Substitutions in a minibinder against a Leptospira Lcl C-terminal domain-containing protein

Target sequence, possibly a single domain of the protein: MKWGRVFLPWFFLGVLSVNAYTGPFTNIGDGTVLDQKSGLVWQRCASGQGSAGDSYTDCSVGAANAVAWTAALAYCNSLNLGGGGWRLPSVKELVSLVDYSKTASPFINQTFFPNAADSYWTSTTHPSGSYKFQAYQVIFTSGTYDTFDKATSAVRVRCVR

Starting sequence of the 63-residue binder: DEDFHVDRETFERYLREVLARGYAVSYAQAYRVAQHVKLMRGTFSFDEFLADLKERVGLRRAA

Here is the predicted structure of the unmutated complex.
């Protein structure tokens, strides 16, 4: 009986696969994703997307809603998904989901945010008083940001808490 | 407007210096990082750009 002398001569400290580019993320399983670096919790499927049986697995059912900015604010404020407390993210928060290490569109971790192309509203209004009718959007197709007319129903929604 | 996004000429000058130092990065990838720097910091200096390239894309010297 020799169990007192077990050792592993080839083990290293655990494989450190830190996603220094985005995340690391945790799929909670209730339709939410924890960003462990920021402590923010994200909606996994965008507004209008779902998965079979409310599973939130692939966000392939339906299509992401394209809405005006005020409707985006209202949607996130009223969302109940694993609880309340949801809001439209700021531009600085939403760009934290852009994966700058990728070389192919969309520039987001599709394991945690499946089916997540196109543009998404932020709560950040254009900084110039002359352009207050615009808010920032983040464009995962290009991995960039721009502003867009708040009144145009053309941008998707992903809430944060 | 130019204060909103990085100045393209400045970005291209900085990217040429990064490549001249022997780093590997594509134009498009570098441009996305440059825009990130401008957004997050409000300014766009070479040192900020190089630091964020190293952090966000795992910038390595070319083989």
């Amino acid at each position: 009986m020799k169990w007192g002398r077990v050792f592993l001569p080839w083990f290293f400290l655990g494989v450190l696969s830190v996603n220094a580019y985005t995340g690391p993320f945790t799929n909670i399983g209730d339709g939410t994703v924890l960003d462990q670096k920021s402590g923010l919790v994200w909606q996994r499927c965008a507004s209008g997307q779902g998965s079979a049986g409310d599973s939130y697995t692939d966000c392939s059912v339906g299509a992401a809603n394209a809405v005006a900015w005020t409707a985006a604010l209202a949607y996130c404020n009223s969302l109940n998904l694993g609880g309340g407390g949801w809001r439209l993210p700021s531009v600085k928060e939403l760009v934290s989901l852009v994966d700058y290490s990728k070389t192919a569109s969309p520039f987001i971790n599709q394991t945690f945010f499946p089916n997540a192309a196109d543009s998404y509203w932020t709560s950040t209004t254009h900084p110039s008083g002359s352009y207050k009718f615009q808010a920032y959007q983040v464009i995962f197709t290009s991995g960039t940001y721009d502003t867009f007319d708040k009144a145009t129903s053309a941008v998707r929604v992903r809430c944060v808490r | 407007d130019e204060d909103f996004h990085v100045d393209r000429e400045t970005f291209e000058r900085y990217l040429r210096e990064v490549l001249a130092r022997g780093y590997a990065v594509s134009y498009a990838q570098a441009y996305r990082v440059a825009q990130h720097v401008k957004l997050m910091r409000g300014t766009f200096s070479f040192d900020e750009f190089l630091a964020d390239l190293k952090e966000r894309v795992g910038l390595r010297r070319a083989a």

The site lay around two target tyrosines, Y100 in a loop and Y145 in a strand. Target Y100 was met by Q29, R32, V33 and H36 from the binder's second helix, and by R56 and V57 from its third. Target Y145 was met by F4 and H5 from the binder's N-terminal loop, and by Q35 and L39 from the second helix, which also reached the target's helical residues V91, K92 and V95.

All structures and all effects on binding were computed rather than measured. Each trial made one substitution in the template, meaning the best design up to that point, and was compared with it.

Trial 1 was D1E, after which the binder was predicted to grip the target about as tightly as the template did. Neither aspartate nor the longer glutamate made a lasting target contact from the tip of the N-terminal loop, and the charge was unchanged. The template kept D1.

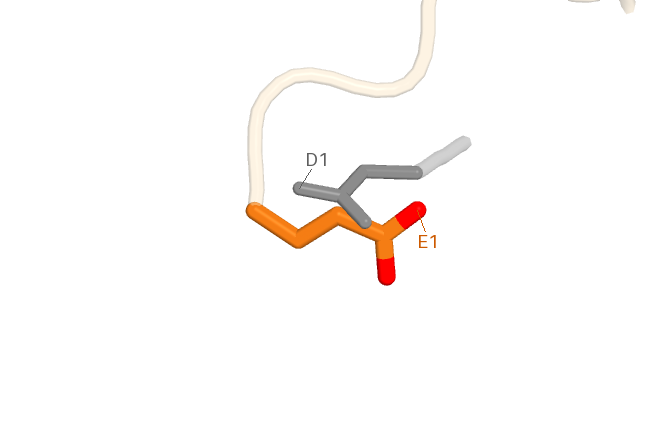
D1E with the old binder overlaid on the new pose, the old side chain gray and the new one orange; target residues, blue in close-ups, are too distant to appear. Throughout, dashed lines are the polar contacts of just the one model drawn; the text counts only contacts that most of the models share.

In trial 2, G42A was annotated by the prediction as affinity-reducing and was dropped. This binder loop position had no stable contact with the target in either form, so contacts did not explain the loss. Glycine may have allowed a backbone shape that alanine disfavors.

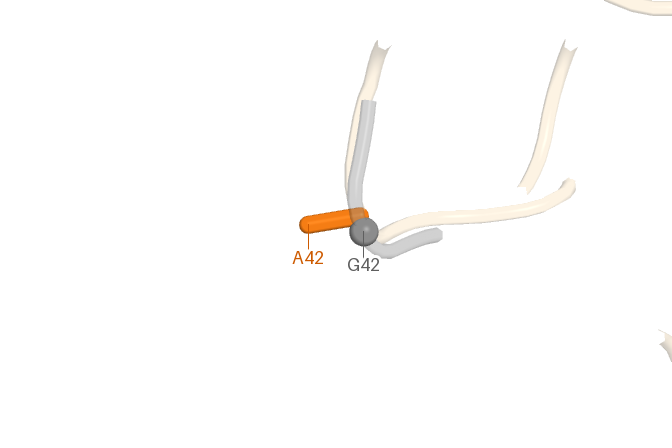
G42A, with no target residue near enough to draw.

When D3S was introduced in trial 3, predicted binding improved, and the variant became the template. Neither residue engaged the target consistently. Removing a charge from the binder's acidic N-terminus may have helped the loop settle, but no direct contact accounted for the gain.

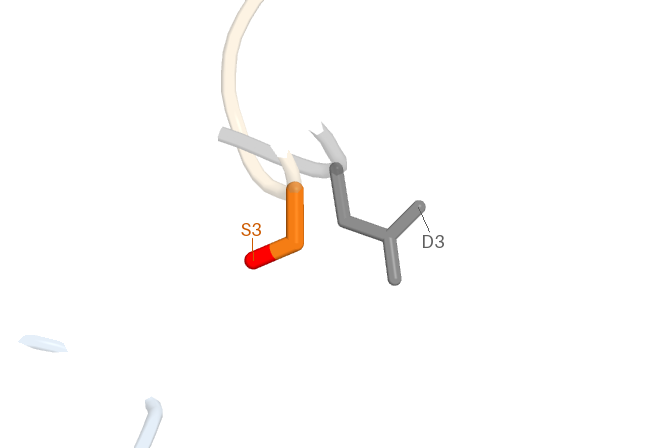
D3S, with no target residue within drawing range.

For L39Y, in trial 4, the predicted call was a large reduction in binding. Binder L39 had nestled against target V91, V95 and Y145, a hydrophobic patch well suited to leucine. With tyrosine, the binder could not be placed reliably, perhaps because the patch had no room for a rigid ring with a polar tip. L39 stayed.

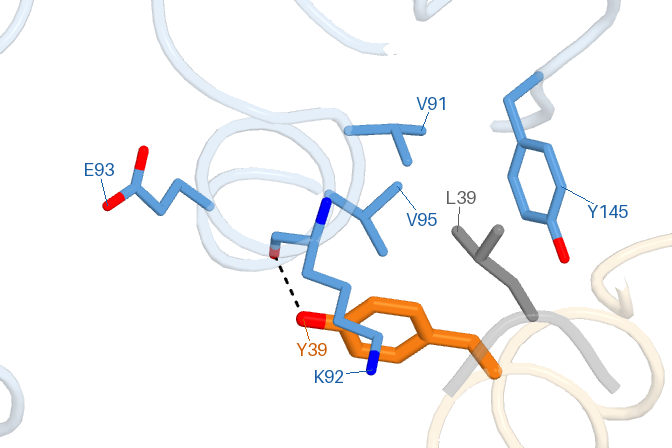
L39Y with target V91, K92, E93, V95 and Y145.

Predicted affinity after E55R, in trial 5, stood below that of the template, which was retained. In the template, E55 on the third helix formed a salt bridge with target K37. Arginine only grazed target A20 and Y21, and binder V57 lost its contact with target S101. Reversing a charge that had paired with lysine plausibly caused the decline.

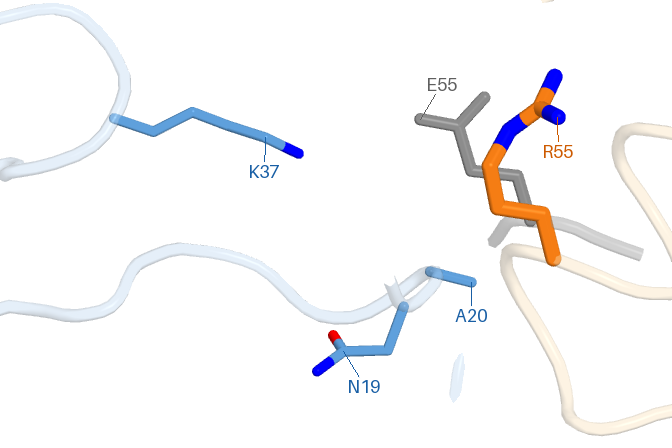
E55R with target N19, A20 and K37.

Once Q29Y was made in trial 6, the binder was expected to hold the target far more loosely, so Q29 remained. The glutamine had hydrogen-bonded to the backbone of target Y100, whereas the tyrosine variant gave no trustworthy bound arrangement. A slim, flexible amide could probably reach that backbone in a way that a bulky ring could not.

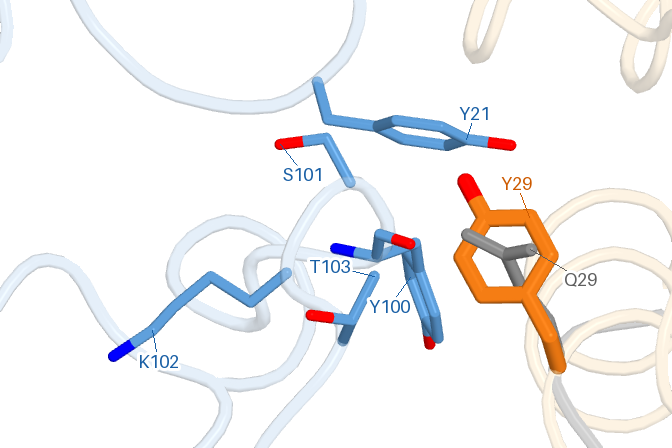
Q29Y with target Y21, Y100, S101, K102 and T103.

The computed annotation for E2D, in trial 7, was affinity-enhancing, and it joined D3S in the template. Binder E2 had lacked a regular partner, while D2 lay near the similarly charged target D146. The salt bridge from binder E55 to target K37 also disappeared. Both changes would ordinarily be unfavorable, so the contacts left this gain unexplained.

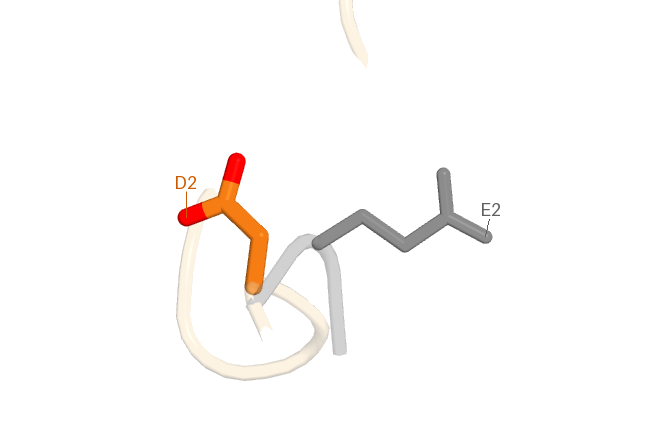
E2D, with no target residue close enough to show.

When H5F was introduced in trial 8, modelled binding was greatly weakened, and H5 was kept. Phenylalanine still lay against target Y145 and D146, but its ring could not replace histidine's hydrogen bond to the Y145 backbone. Neighboring binder F4 also lost its packing against target Y145 and T147, suggesting that the histidine helped position the loop.

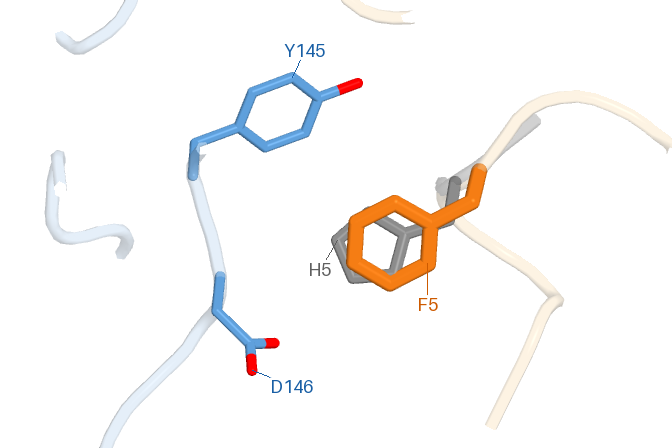
H5F with target Y145 and D146.

Trial 9 examined Q35H, and the predicted call was reduced binding. Like glutamine, histidine rested against target Y145 and hydrogen-bonded to it through the binder's backbone. However, binder H5 lost both its hydrogen bond and its packing with that tyrosine. This disturbance apparently outweighed the return of the bridge between binder E55 and target K37. The template kept Q35.

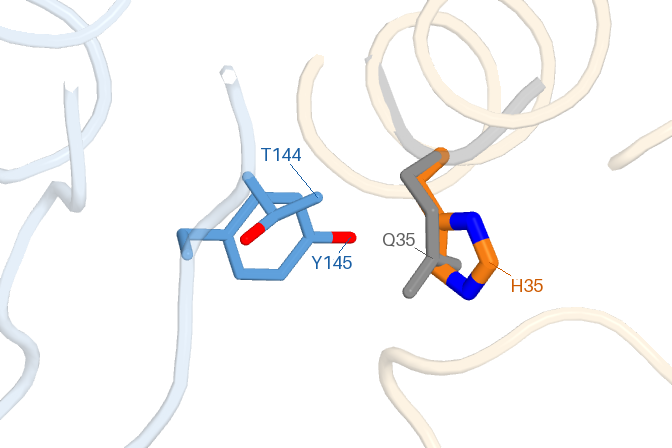
Q35H with target T144 and Y145.

Computed affinity after R32F, in trial 10, fell far below that of the template, and the substitution was discarded. Binder R32 had lain against target Y100, F107 and G143, a reminder that arginine can provide packing as well as charge. The phenylalanine variant had no dependable placement, possibly because a rigid ring could not follow the same surface.

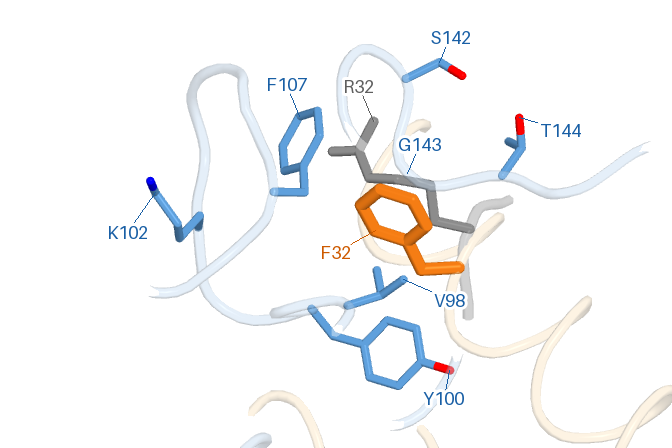
R32F amid target residues including Y100, F107 and G143.

With F4H made in trial 11, the binder was predicted to grip more loosely than the template. There, F4 sat among target H126, P127, Y136, Y145 and T147, with its backbone hydrogen-bonded to Y145. Histidine preserved that bond but packed only against the tyrosines. The smaller, more polar ring seemed to fill this pocket less well and was not adopted.

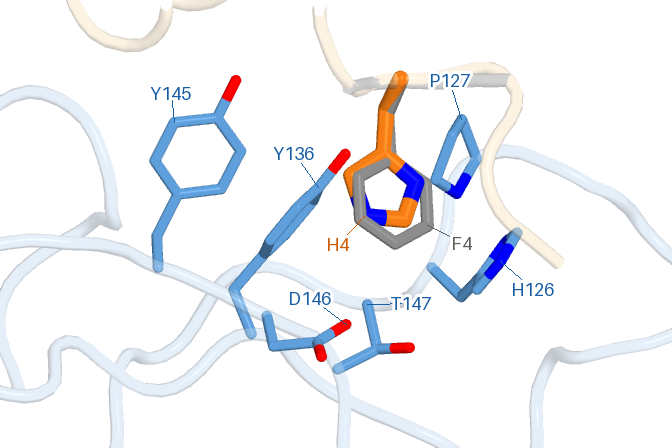
F4H with target H126, P127, Y136, Y145, D146 and T147.

In trial 12, Q35K received a predicted annotation of affinity-reducing and was set aside. Lysine retained glutamine's contacts and added a hydrogen bond to the backbone of target Y145, while binder E55 paired with target K37 again. Yet binder H5 lost its own bond to that backbone, and binder F4 lost touch with target H126 and T147. Both replacements for Q35 thus appeared to unsettle the N-terminal loop.

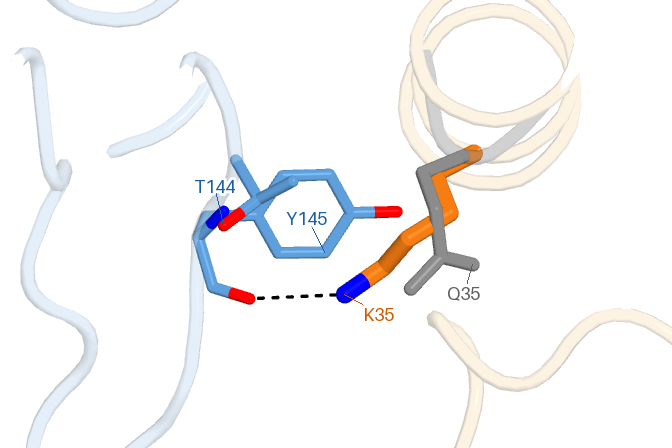
Q35K with target T144 and Y145.

When V33W was introduced in trial 13, predicted binding weakened sharply, leaving V33 in place. Tryptophan touched target Y100 as valine had, but binder R56 and V57 both lost contact with that tyrosine. V57 also left target S101, and R56 came near the similarly positive target K37. The large indole probably crowded the third helix out of position.

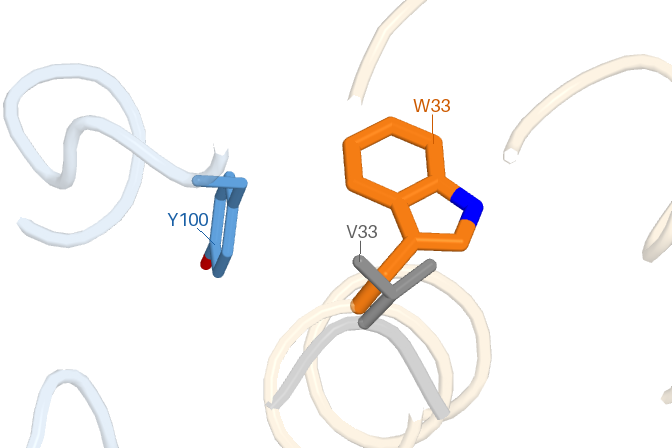
V33W with target Y100.

The predicted call on F4M, in trial 14, was a reduction in binding, so the template was unchanged. Methionine reached target H126, Y136 and T147 and kept the backbone hydrogen bond, but no longer packed against target P127 or Y145. A flexible hydrophobic chain seemed an incomplete substitute for a broad aromatic face.

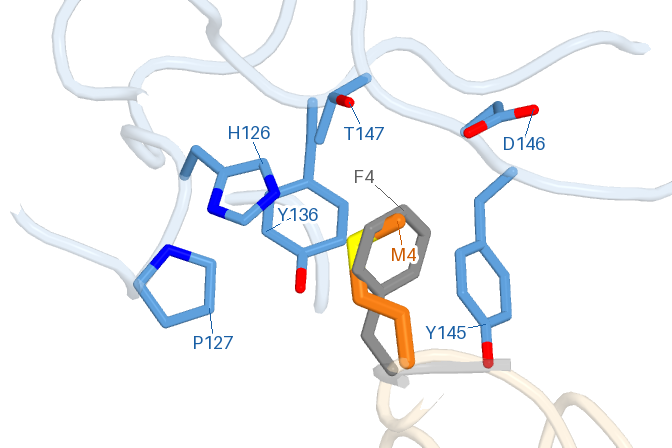
F4M with target H126, P127, Y136, Y145, D146 and T147.

Modelled affinity after F4L, in trial 15, stood far below the template's. The backbone hydrogen bond survived, but leucine packed only against target Y136, and a new contact between binder M40 and target V95 did not compensate. Together with the histidine and methionine variants, this suggested that the pocket rewarded size, flatness and hydrophobicity in combination. F4 was retained.

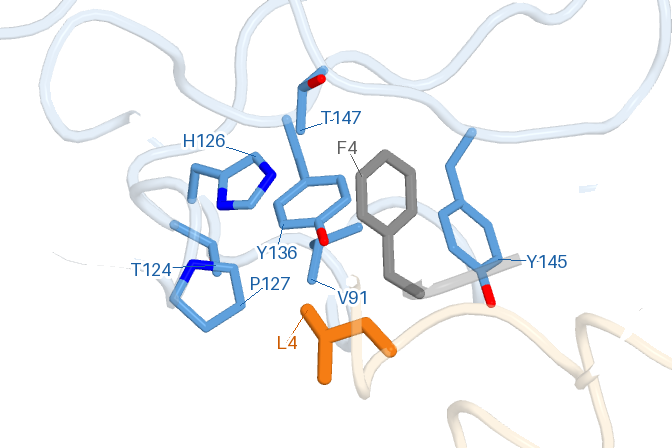
F4L among target residues including H126, P127, Y136, Y145 and T147.

Once V57A was made in trial 16, the binder was predicted to grip more tightly, and the substitution entered the template. Valine on the third helix had touched target Y100 and S101. Alanine touched only Y100, and binder E55 regained its salt bridge with target K37. The smaller side chain may have let the helix sit more comfortably against the target.

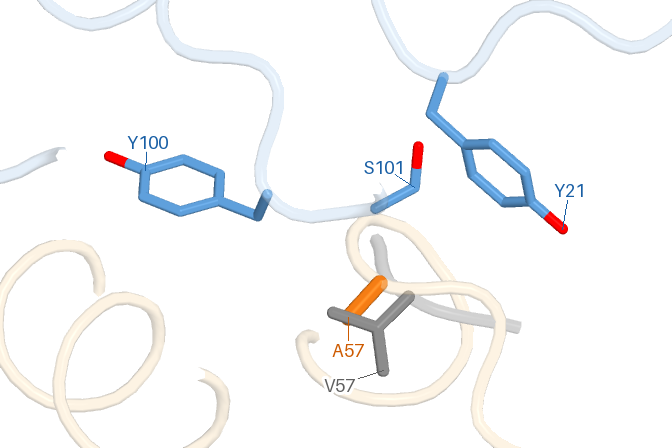
V57A with target Y21, Y100 and S101.

D1L, in trial 17, was computationally annotated as affinity-reducing and was not kept. In the current template, D1 rested against target H126 and Y131, whereas leucine found no consistent partner. Binder F4 also lost target P127, and binder E55 lost target K37. A position that had started out free now seemed to help seat the loop.

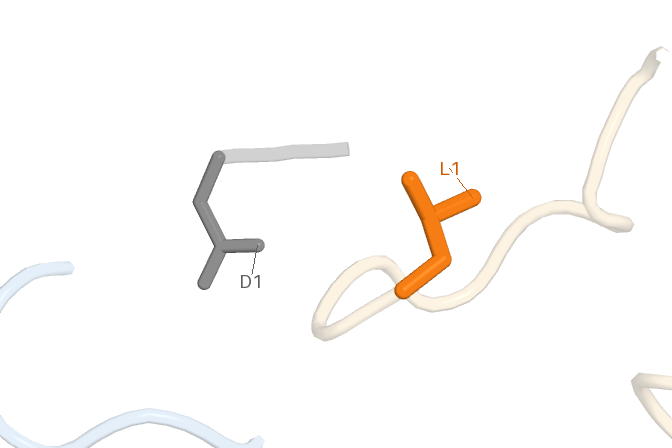
D1L with the old binder overlaid on the new pose and no target residue near enough to draw.

When R16D was introduced in trial 18, predicted binding weakened, and R16 stayed. Neither residue made a persistent target contact from the binder's first helix, yet binder F4 parted from target P127 and binder E55 from target K37. The charge reversal may have acted indirectly, through the binder's fold or overall electrostatics.

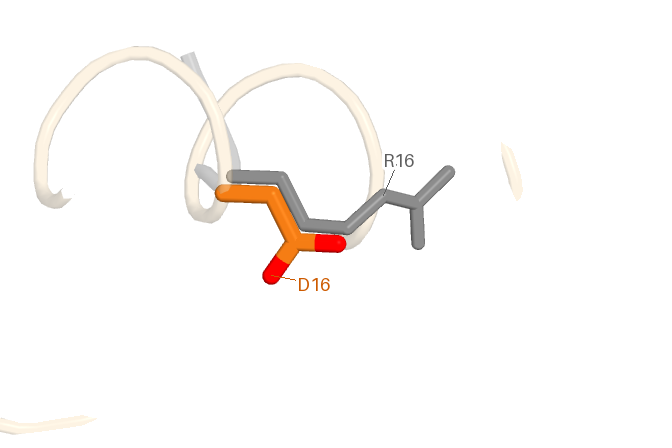
R16D, with no target residue close enough to appear.

The best design overall was E2D+D3S+V57A. It was predicted to bind far better than the starting design, and its interface was modelled with confidence.

Final binder sequence: DDSFHVDRETFERYLREVLARGYAVSYAQAYRVAQHVKLMRGTFSFDEFLADLKERAGLRRAA

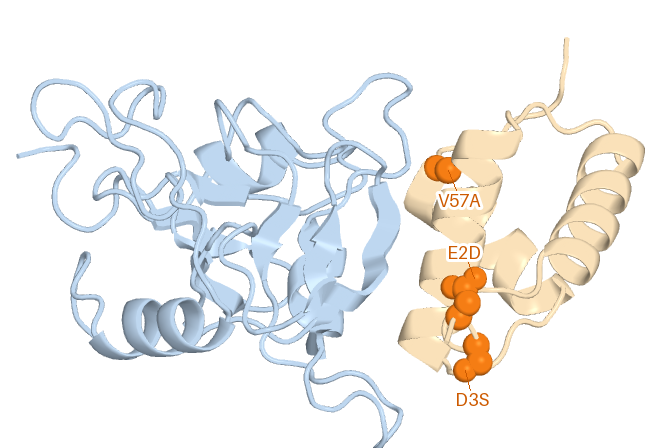
The whole final complex, with the target pale blue, the binder pale orange and the side chains that differ from the start as orange spheres.

The predictions favored a binder that held both target Y145 and target Y100. Around the first, they preferred phenylalanine at binder position 4 to fill the pocket extending to target H126 and P127, and a hydrogen-bonding histidine at position 5. They also preferred a glutamine at binder position 35 that left this loop undisturbed, and leucine at 39 against the target's valines. Around target Y100, they favored a flexible amide at binder position 29, a long arginine at 32, a compact valine at 33 and a small alanine at 57. Binder H36, M40 and R56 also lined the interface but were never varied.

At the edges, the predictions favored an acidic residue at binder position 1, aspartate at 2 and serine at 3, the latter two for reasons the contacts did not reveal. Glutamate suited binder position 55 opposite target K37, although that salt bridge alone did not decide outcomes. The changes to avoid, by these predictions, were new aromatic rings along the binding face of the second helix, replacement of binder F4 or H5, charge reversal at binder positions 16 or 55, and alanine in place of the binder's loop glycine at 42.